User: A tyrosine on a helix, next to a sheet of mostly hydrophobic side chains, is the landmark of this site on a DUF1795 domain-containing protein from Streptomyces. I have that target and a 92-residue minibinder.

Target: MPAVDWVETTDPPSGITAELPGKATVRKATVSIEGENVDARMYIADTRDGAAGFAVHDMPGDRYPLEDNLQRVLESYMQNTAEPLTSSNVQKVTFDGRPALDARLTSETGVETLVGFIRLIGDDKHLVQALVLGPEANEKALKTMHERLLAGLRIP

Starting binder: DEEEEEEEEEEEEIEIEVIERMIELLRELAQMLEEDEDGRPNPNNFAMVFTRRTRKRLIRRLRAAAGGNPELIEKLEEVEELEEEIERRDER

Backbone model:
Amino acid sequence: MPAVDWVETTDPPSGITAELPGKATVRKATVSIEGENVDARMYIADTRDGAAGFAVHDMPGDRYPLEDNLQRVLESYMQNTAEPLTSSNVQKVTFDGRPALDARLTSETGVETLVGFIRLIGDDKHLVQALVLGPEANEKALKTMHERLLAGLRIP
Amino acid sequence: DEEEEEEEEEEEEIEIEVIERMIELLRELAQMLEEDEDGRPNPNNFAMVFTRRTRKRLIRRLRAAAGGNPELIEKLEEVEELEEEIERRDER
């Protein structure tokens, strides 16, 4: 299978940088977290195996436990899609001296099962999420994609 | 030019019931978005943005697999209309 070109993408306000498997689509949003409006910037690339991206939230990454942030992702997904999203293999890890949380994600829609891999990373001024998501049949490729995304992720 | 990734996965056989279930899911989502427009928590959550892309990708695959089957094409047109409506609501 031919390799897709991975492209460096930087979030200019934070300097946080990652390589993505294609040119990123950029989405800026305001996200409500525990009643506070938090600005976020999201960088997403599409591939034939699924999508990969990272998001930078302008809030202290230790404001809330990372497990609470993961739960919020799951609950918000269900509330906005009417589809369950569950986690498994939840592991506390360290990313370049920062607290981080890994999880495998599954969404069973009755039409197709989706799988994903997420890492949440707490930084002094940012909460960072690195996510891949796609069809279950592509899980091995998605896991490799996520590992490569994490390997190229830099938080100044 | 052509990004034909060589080896396609096994050809999917489409059952009409799969497409009908997708229609049901999309109708439910559209109703939720209409009812909760002002109160929906974190409508721009990062994982949700991925879901929109994954859904569009699935619709493309189903369209390709339907070929020239007119019953499947007609139902997929409904799927596509619903997805476009959902996208418009999500991009407010």
């Amino acid at each position: 299978m031919p390799a897709v070109d991975w492209v460096e993408t930087t979030d200019p306000p934070s300097g946080i940088t990652a390589e993505l498997p294609g040119k990123a689509t950029v989405r800026k949003a305001t996200v409500s977290i525990e009643g506070e409006n938090v600005d976020a910037r999201m960088y997403i690339a599409d591939t034939r195996d699924g999508a990969a991206g990272f998001a930078v939230h302008d809030m202290p990454g230790d404001r809330y436990p990372l497990e609470d942030n993961l739960q919020r992702v799951l609950e918000s997904y269900m509330q906005n899609t009417a589809e369950p999203l569950t986690s498994s293999n939840v592991q506390k890890v360290t990313f370049d001296g920062r607290p981080a949380l890994d999880a495998r994600l599954t969404s069973e829609t009755g039409v197709e099962t989706l799988v994903g891999f997420i890492r949440l990373i707490g930084d002094d001024k940012h909460l960072v999420q690195a996510l891949v998501l796609g069809p279950e049949a592509n899980e091995k490729a998605l896991k490799t994609m996520h590992e490569r995304l994490l390997a190229g992720l830099r938080i100044p | 030019d052509e990004e034909e990734e060589e080896e396609e996965e096994e050809e999917e056989e489409i059952e009409i019931e799969v497409i009908e279930r997708m229609i049901e899911l999309l109708r439910e989502l559209a109703q939720m978005l209409e009812e909760d427009e002002d109160g929906r928590p974190n409508p721009n959550n990062f994982a949700m943005v991925f879901t929109r892309r994954t859904r569009k990708r699935l619709i493309r695959r189903l369209r390709a697999a339907a070929g020239g089957n007119p019953e499947l094409i007609e139902k997929l047109e409904e799927v596509e209309e619903l997805e476009e409506e959902i996208e418009r609501r999500d991009e407010r």

How do they fit together?

Expert: All structures and outcomes here are computed rather than measured, with each substitution's effect inferred from how a prediction model scores the interface. The tyrosine is target Y77. The binder's third helix lies between it and the target's strands, while the second helix runs along the target loops carrying T81 and V111. Each variant is compared with the current lead, initially the starting binder.

User: Binder T54, in the third helix, rests on target L114. What does T54->W do?

Expert: It is predicted to be harmless, but no better, so the lead stands. The tryptophan keeps L114, reaches target G50 and P135, and hydrogen bonds to target E112. Meanwhile binder N44 loses its bond to target R27, and binder T51 leaves target T81. Gains and losses may cancel.

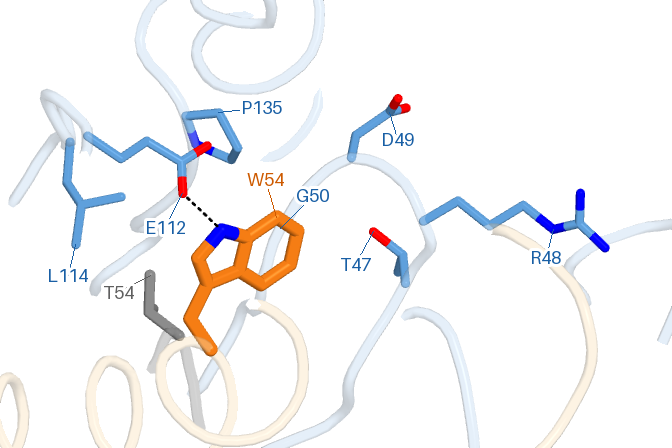
T54->W near target E112, L114 and P135, with the old side chain gray, the new one orange and target residues blue. In every panel, a dashed line is a polar contact in that particular model; the text counts only contacts that most of the models share.

User: Binder F46 lies on the target's sheet, against M42, I44, G53, F54, A55, Q129 and L131. What about F46->M?

Expert: Computed binding stays about level, and F46 is kept. Methionine covers the same patch except for I44, while binder P41 slips off target Q79. A flexible hydrophobic chain can apparently stand in for this ring.

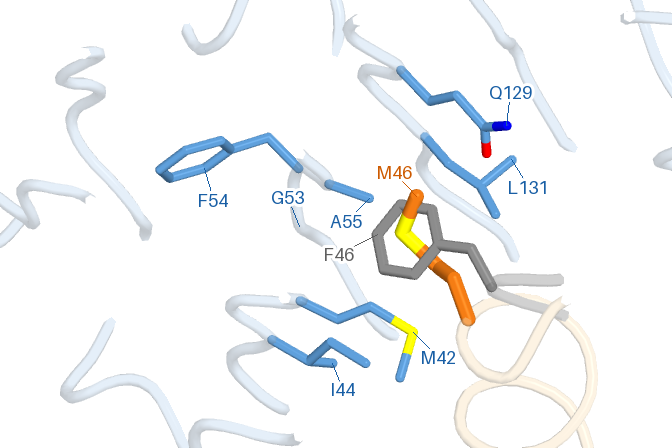
F46->M among target M42, I44, A55 and L131.

User: Further along that helix, binder L58 touches target V111 and E112. How does L58->A fare?

Expert: It is predicted to destabilize the complex severely and is dropped. No reliable pose emerges, so there are no new contacts to read. Alanine is probably too short to cover this target loop.

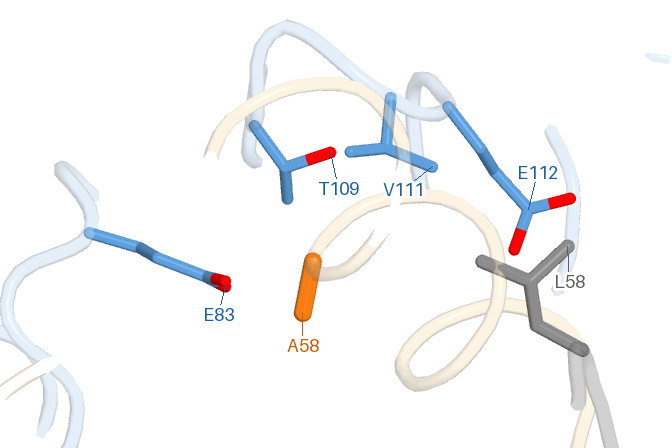
L58->A, laid onto the earlier pose, near target V111 and E112.

User: Binder R57 hydrogen bonds to the backbone of target T47 and R48, and binder R61 forms a salt bridge with target E112. What follows from R57->E with R61->N?

Expert: Computed binding goes down sharply, and the model cannot place the binder with confidence. Glutamate cannot donate those hydrogen bonds, and asparagine has no charge to pair with E112. Either loss could matter, and neither substitution is kept.

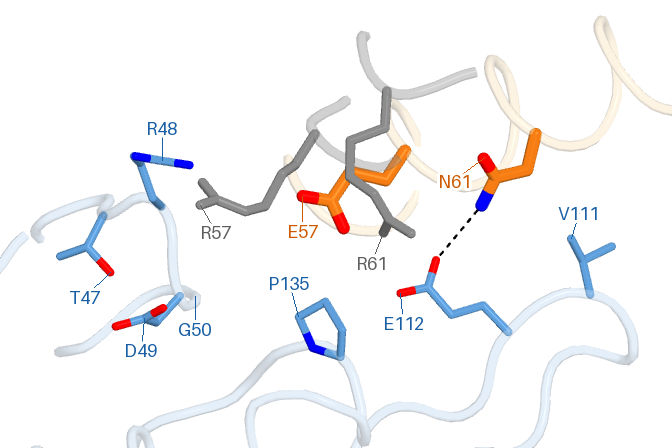
R57->E and R61->N near target T47, R48 and E112.

User: Next is L29->M with P41->A. Binder L29, in the second helix, meets target T81. P41, in the following loop, touches target Q79 and bonds through its backbone to target N80.

Expert: The score barely distinguishes this variant from the lead, which stays. Methionine still meets T81, but alanine has no steady partner. The pose shifts, and binder N44 and N45 lose their hold on the target, suggesting some latitude in how this loop sits.

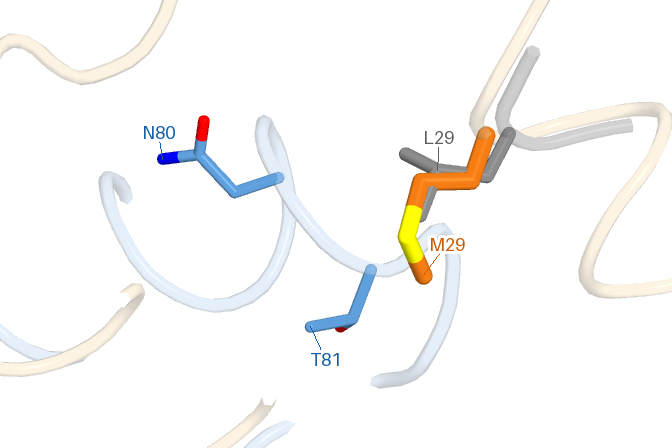
L29->M beside target N80 and T81.

User: What about E5->Q, N42->L, N44->I and N45->D? Binder E5 has no steady contact. In the loop, N42 engages target V31, S32 and N80, N44 bonds to target R27 and touches A29, and N45 rests on target S76.

Expert: The set is predicted to be harmful and is discarded. Its pose is uncertain. Leucine and isoleucine cannot make side-chain hydrogen bonds, which may contribute, but no single substitution can be blamed.

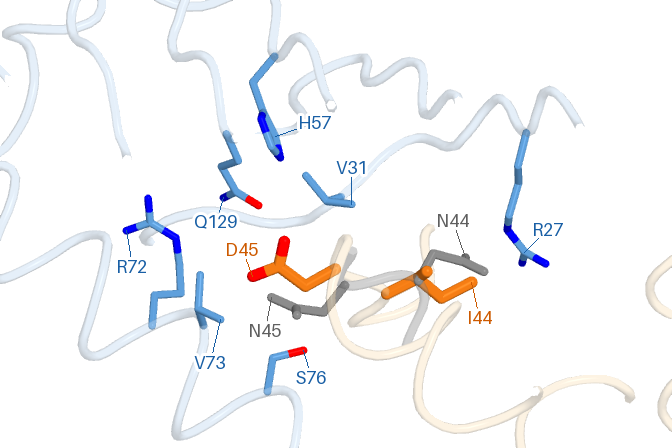
N45->D and N44->I near target R27, V31 and S76.

User: Consider E7->R, L25->I, L29->P and R61->Y. Binder E7 has no steady partner, L25 touches target T109, L29 touches target T81, and R61 pairs with target E112.

Expert: This variant is far inferior by the score, has no dependable pose, and is set aside. Proline is a natural suspect because it disrupts helical hydrogen bonding, though the other substitutions could share the cost.

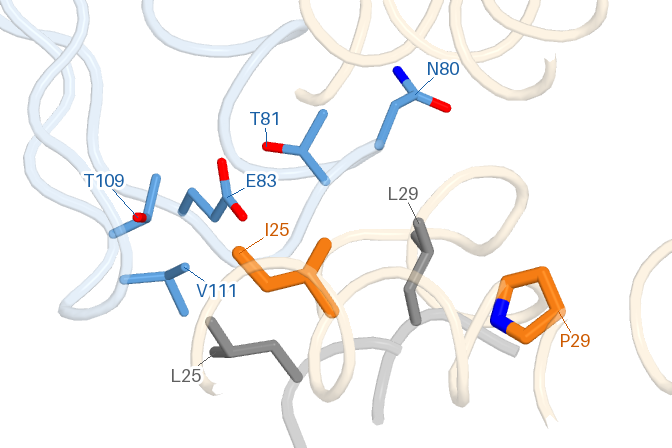
L25->I and L29->P, laid onto the earlier pose, near target T81 and T109.

User: Binder F50 sits beside F46 on the sheet, contacting target I44, A51, A52, L131, V132 and L133. What happens with F46->Y and F50->A?

Expert: Together they are predicted to destabilize the complex greatly, so both phenylalanines stay. No convincing pose is found. Alanine would leave hydrophobic surface uncovered, and tyrosine could bury an unpaired hydroxyl, but these effects cannot be separated.

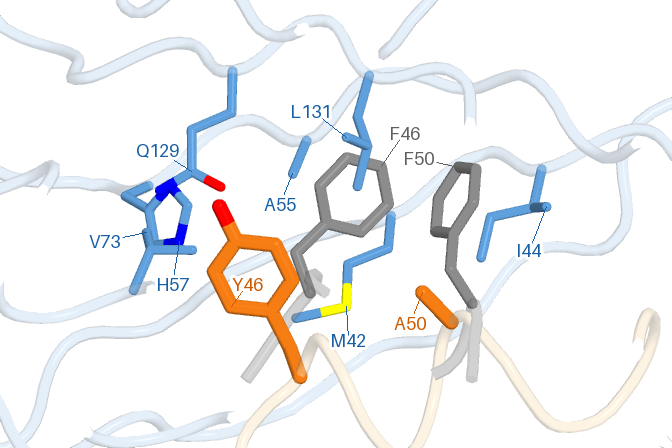
F46->Y and F50->A, laid onto the earlier pose, near target M42, I44 and L131.

User: And N45->L, F46->L, R57->Q and L58->M? The original residues meet the target at S76, the sheet, the T47 and R48 backbone, and V111 and E112, respectively.

Expert: Computed binding goes down, and the lead is unchanged. The binder's placement is unresolved, so the cause is unclear. Individually modest changes may add up when spread along the interface.

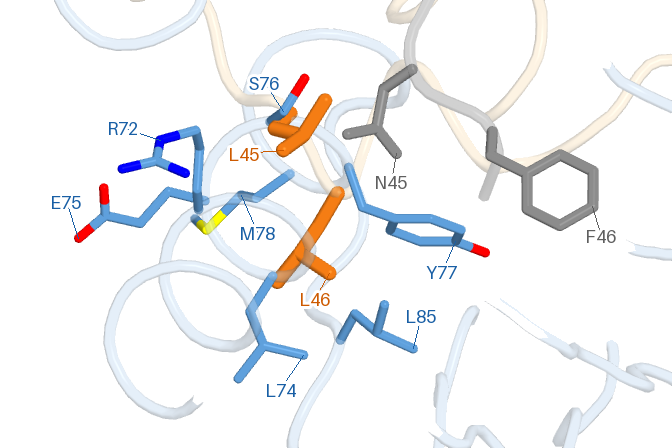
F46->L and N45->L, laid onto the earlier pose, near target S76 and Y77.

User: What of E9->Q, F46->W, F50->G and R61->S? Binder E9 has no steady contact, the phenylalanines cover the target's sheet, and R61 pairs with target E112.

Expert: The combination is predicted to be very harmful, gives no trustworthy pose, and is abandoned. Glycine removes a ring and tends to loosen helices, while tryptophan may crowd its patch. Both variants that strip F50 fare badly, although neither changes it alone.

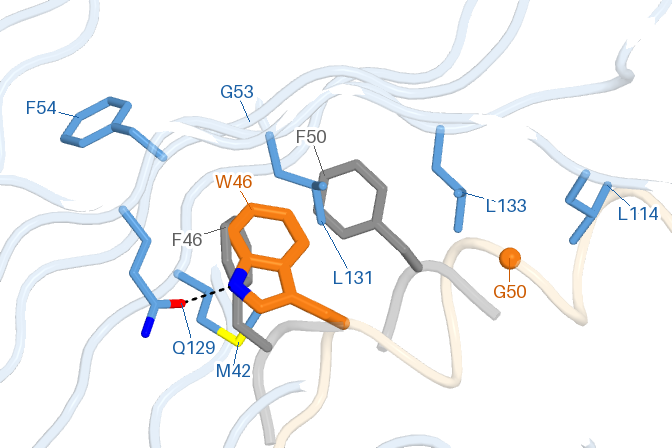
F46->W and F50->G near target M42, L131 and L133.

User: Binder L29 leans on target T81. What does L29->T do?

Expert: It is predicted to stabilize the complex, and this variant becomes the current lead. Threonine keeps the contact and adds hydrogen bonds to target T81 and the backbone of A82. Binder M32, L33 and M48 gain contacts with target T81, N80 and Y77, respectively, though binder T51 leaves T81. A small hydroxyl-bearing side chain seems to suit this polar loop better than leucine or methionine.

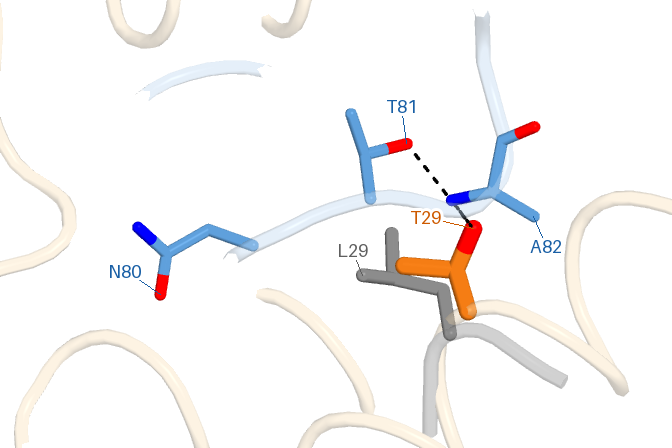
L29->T beside target N80, T81 and A82.

User: In this lead, binder T54 still rests on target L114. How does T54->W fare here?

Expert: Computed binding goes down steeply, so T54 stays. Tryptophan touches target L114 and P135, but the pose shifts. Binder T29 loses its hydrogen bond to target T81, and binder R21 loses one to the target G110 backbone. Since the same substitution is neutral in the starting binder, the ring may be incompatible with the fit that T29 favors.

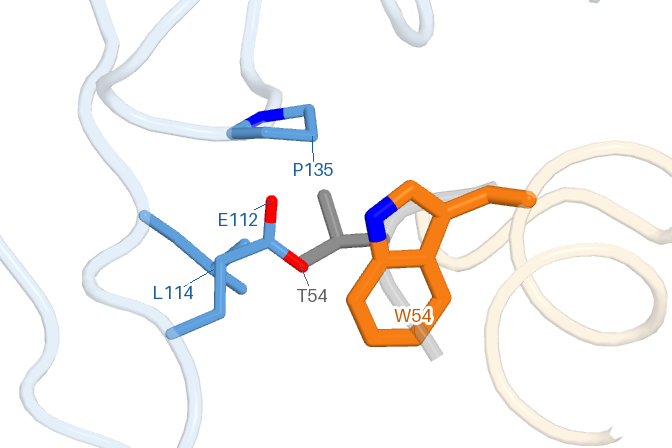
T54->W, with the old binder laid onto the new pose, near target E112, L114 and P135.

User: What about R61->K, at the binder's salt bridge with target E112?

Expert: It is predicted to be harmless, without any gain, and arginine is retained. Lysine keeps the positive charge but makes no steady contact, so this particular bridge appears dispensable.

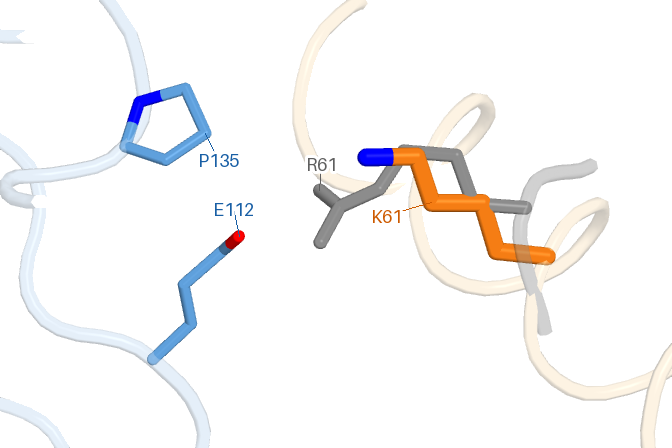
R61->K near target E112 and P135.

User: Binder T51 touches and hydrogen bonds to target Y77, and binder L58 now touches only target E112. What comes of T51->K with L58->Y?

Expert: The pair is superior by the score and becomes the current lead. Lysine gives up the hydrogen bond but lies along Y77, reaches target L114 and forms a salt bridge with target E83. Tyrosine covers both V111 and E112, and binder R21 switches its hydrogen bond from the target G110 backbone to that of T109. Charge pairing and broader coverage could each contribute.

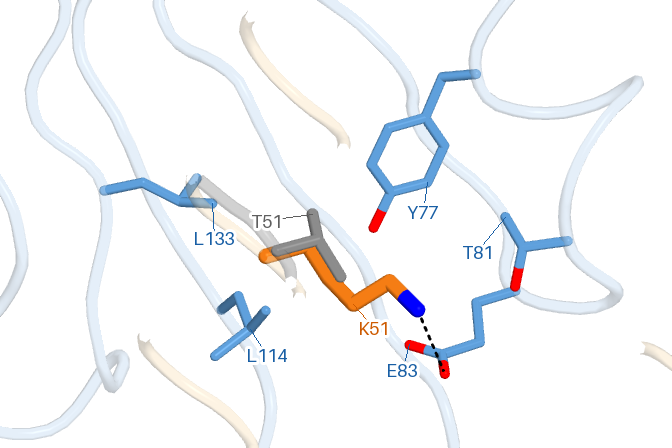
T51->K among target Y77, E83 and L114.

User: Binder D38 is in the loop, with no steady target contact. What does D38->N do?

Expert: It is predicted to be harmful, so aspartate stays. Asparagine has no steady contact either, and the interface offers no explanation.

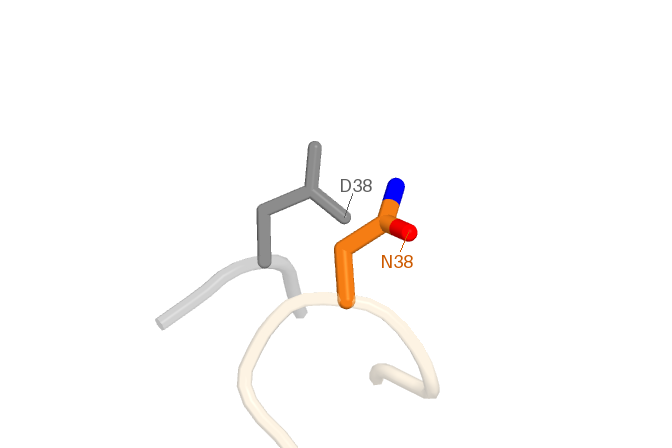
D38->N, with no target residue close enough to be drawn.

User: Next come P43->N, N45->Q, A47->L and R55->N. Binder P43 grazes target N80, and N45 touches target S76 and Y77 while bonding to the V73 backbone. Binder A47 meets target Y77, and R55 pairs with target E83.

Expert: The set is predicted to be helpful, and all of it enters the current lead. Leucine reaches target V73, Y77, L131 and L133, plausibly filling hydrophobic space between helix and sheet. Binder Q45 touches target V31 and hydrogen bonds to S76, N43 settles against target N80, and N44 gains a bond to the target T30 backbone. Binder N55 has no steady partner. Leucine is an appealing explanation, but the credit belongs to the group.

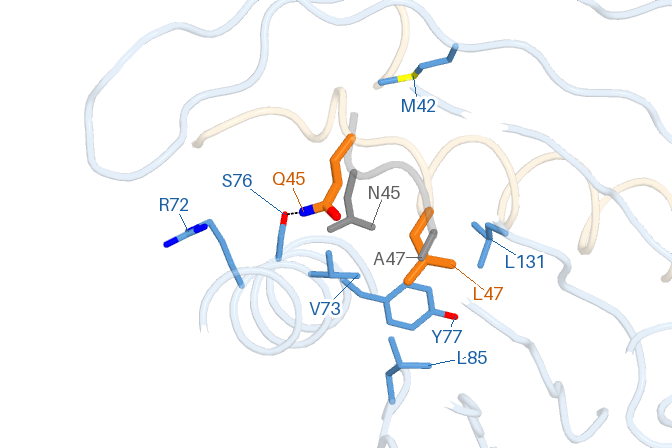
A47->L and N45->Q near target V73, S76, Y77 and L131.

User: How about N42->S, N44->L, K51->D and T54->M? Binder N42 now just brushes target N80, and N44 holds target A29 and T30. K51 meets target Y77 and E83, and T54 meets target L114.

Expert: This variant is far inferior by the score and is not kept. Binder S42 and L44 only skim the target. Aspartate hydrogen bonds to Y77 but replaces the salt bridge with a like charge near E83. Methionine spreads onto target G50, A51 and L133, while binder T29 loses target T81. That echoes the second T54->W variant, so bulk here may again be disturbing the fit.

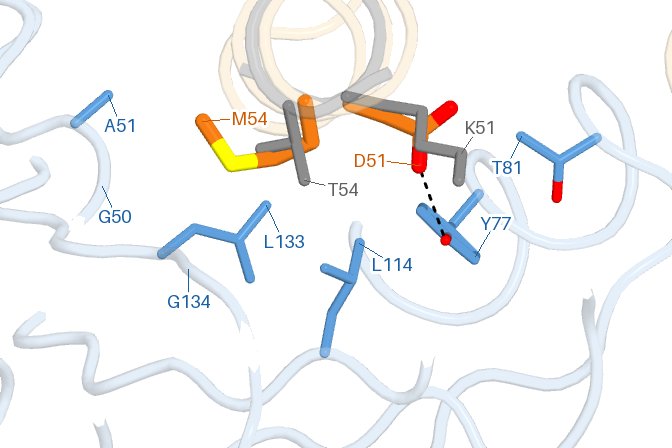
K51->D and T54->M near target Y77, L114 and L133.

User: Binder E28 touches target A82. Binder R53 lies on target I44, hydrogen bonds to T25 and forms a salt bridge with D46. What about E28->V with R53->Q?

Expert: The pair is predicted to destabilize the complex, so the lead holds. Valine still touches A82, but glutamine hardly reaches D46. Binder T29 and N44 also lose their hydrogen bonds to target T81 and T30. Losing arginine's reach and charge is the likelier cause, though it is not isolated.

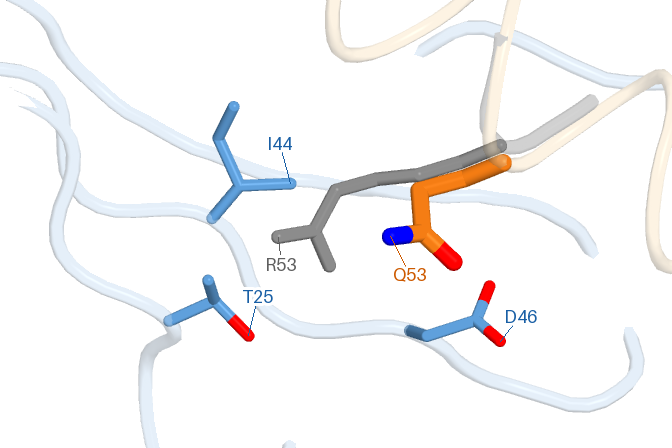
R53->Q near target T25, I44 and D46.

User: Which design is best overall, and what does this target want?

Expert: The best carries L29->T, P43->N, N45->Q, A47->L, T51->K, R55->N and L58->Y. Its modelled interface is confident, and its computed binding is far above the starting binder's.

Final binder: DEEEEEEEEEEEEIEIEVIERMIELLRETAQMLEEDEDGRPNNNQFLMVFKRRTNKRYIRRLRAAAGGNPELIEKLEEVEELEEEIERRDER

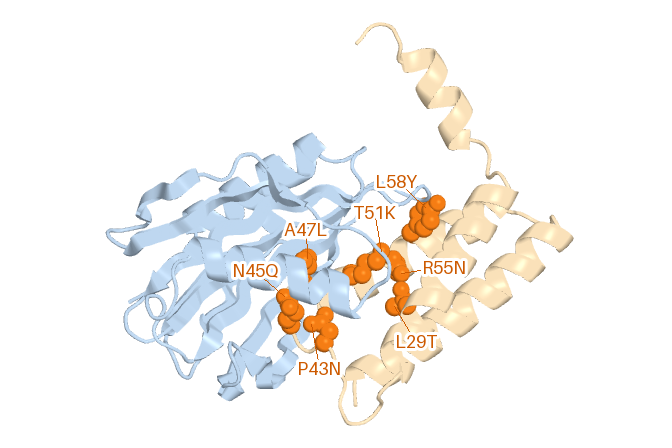
The final complex, with the target pale blue, the binder pale orange and side chains that differ from the start as orange spheres.

The predictions favor a hydrophobic center on the binder's third helix: F46 and F50 on the target's sheet, and L47 between target Y77 and L133. Methionine is tolerated at binder position 46, and position 58 appears to need a sizable side chain against target V111 and E112.

Around that center, they favor polar partners: binder T29 for target T81 and A82, and N44 and Q45 for target T30 and S76. Long, positive side chains suit the rim, with binder K51 facing target E83, R53 facing D46 and R57 reaching the T47 backbone, although that evidence comes from combined substitutions. The R61 bridge seems less important.

The predictions argue against shrinking binder positions 50 or 58, placing acids at 51 or 57, putting proline at 29, or neutralizing D38. With T29 present, they favor keeping position 54 small, since the extra contacts of bulkier residues there come with lost hydrogen bonds elsewhere.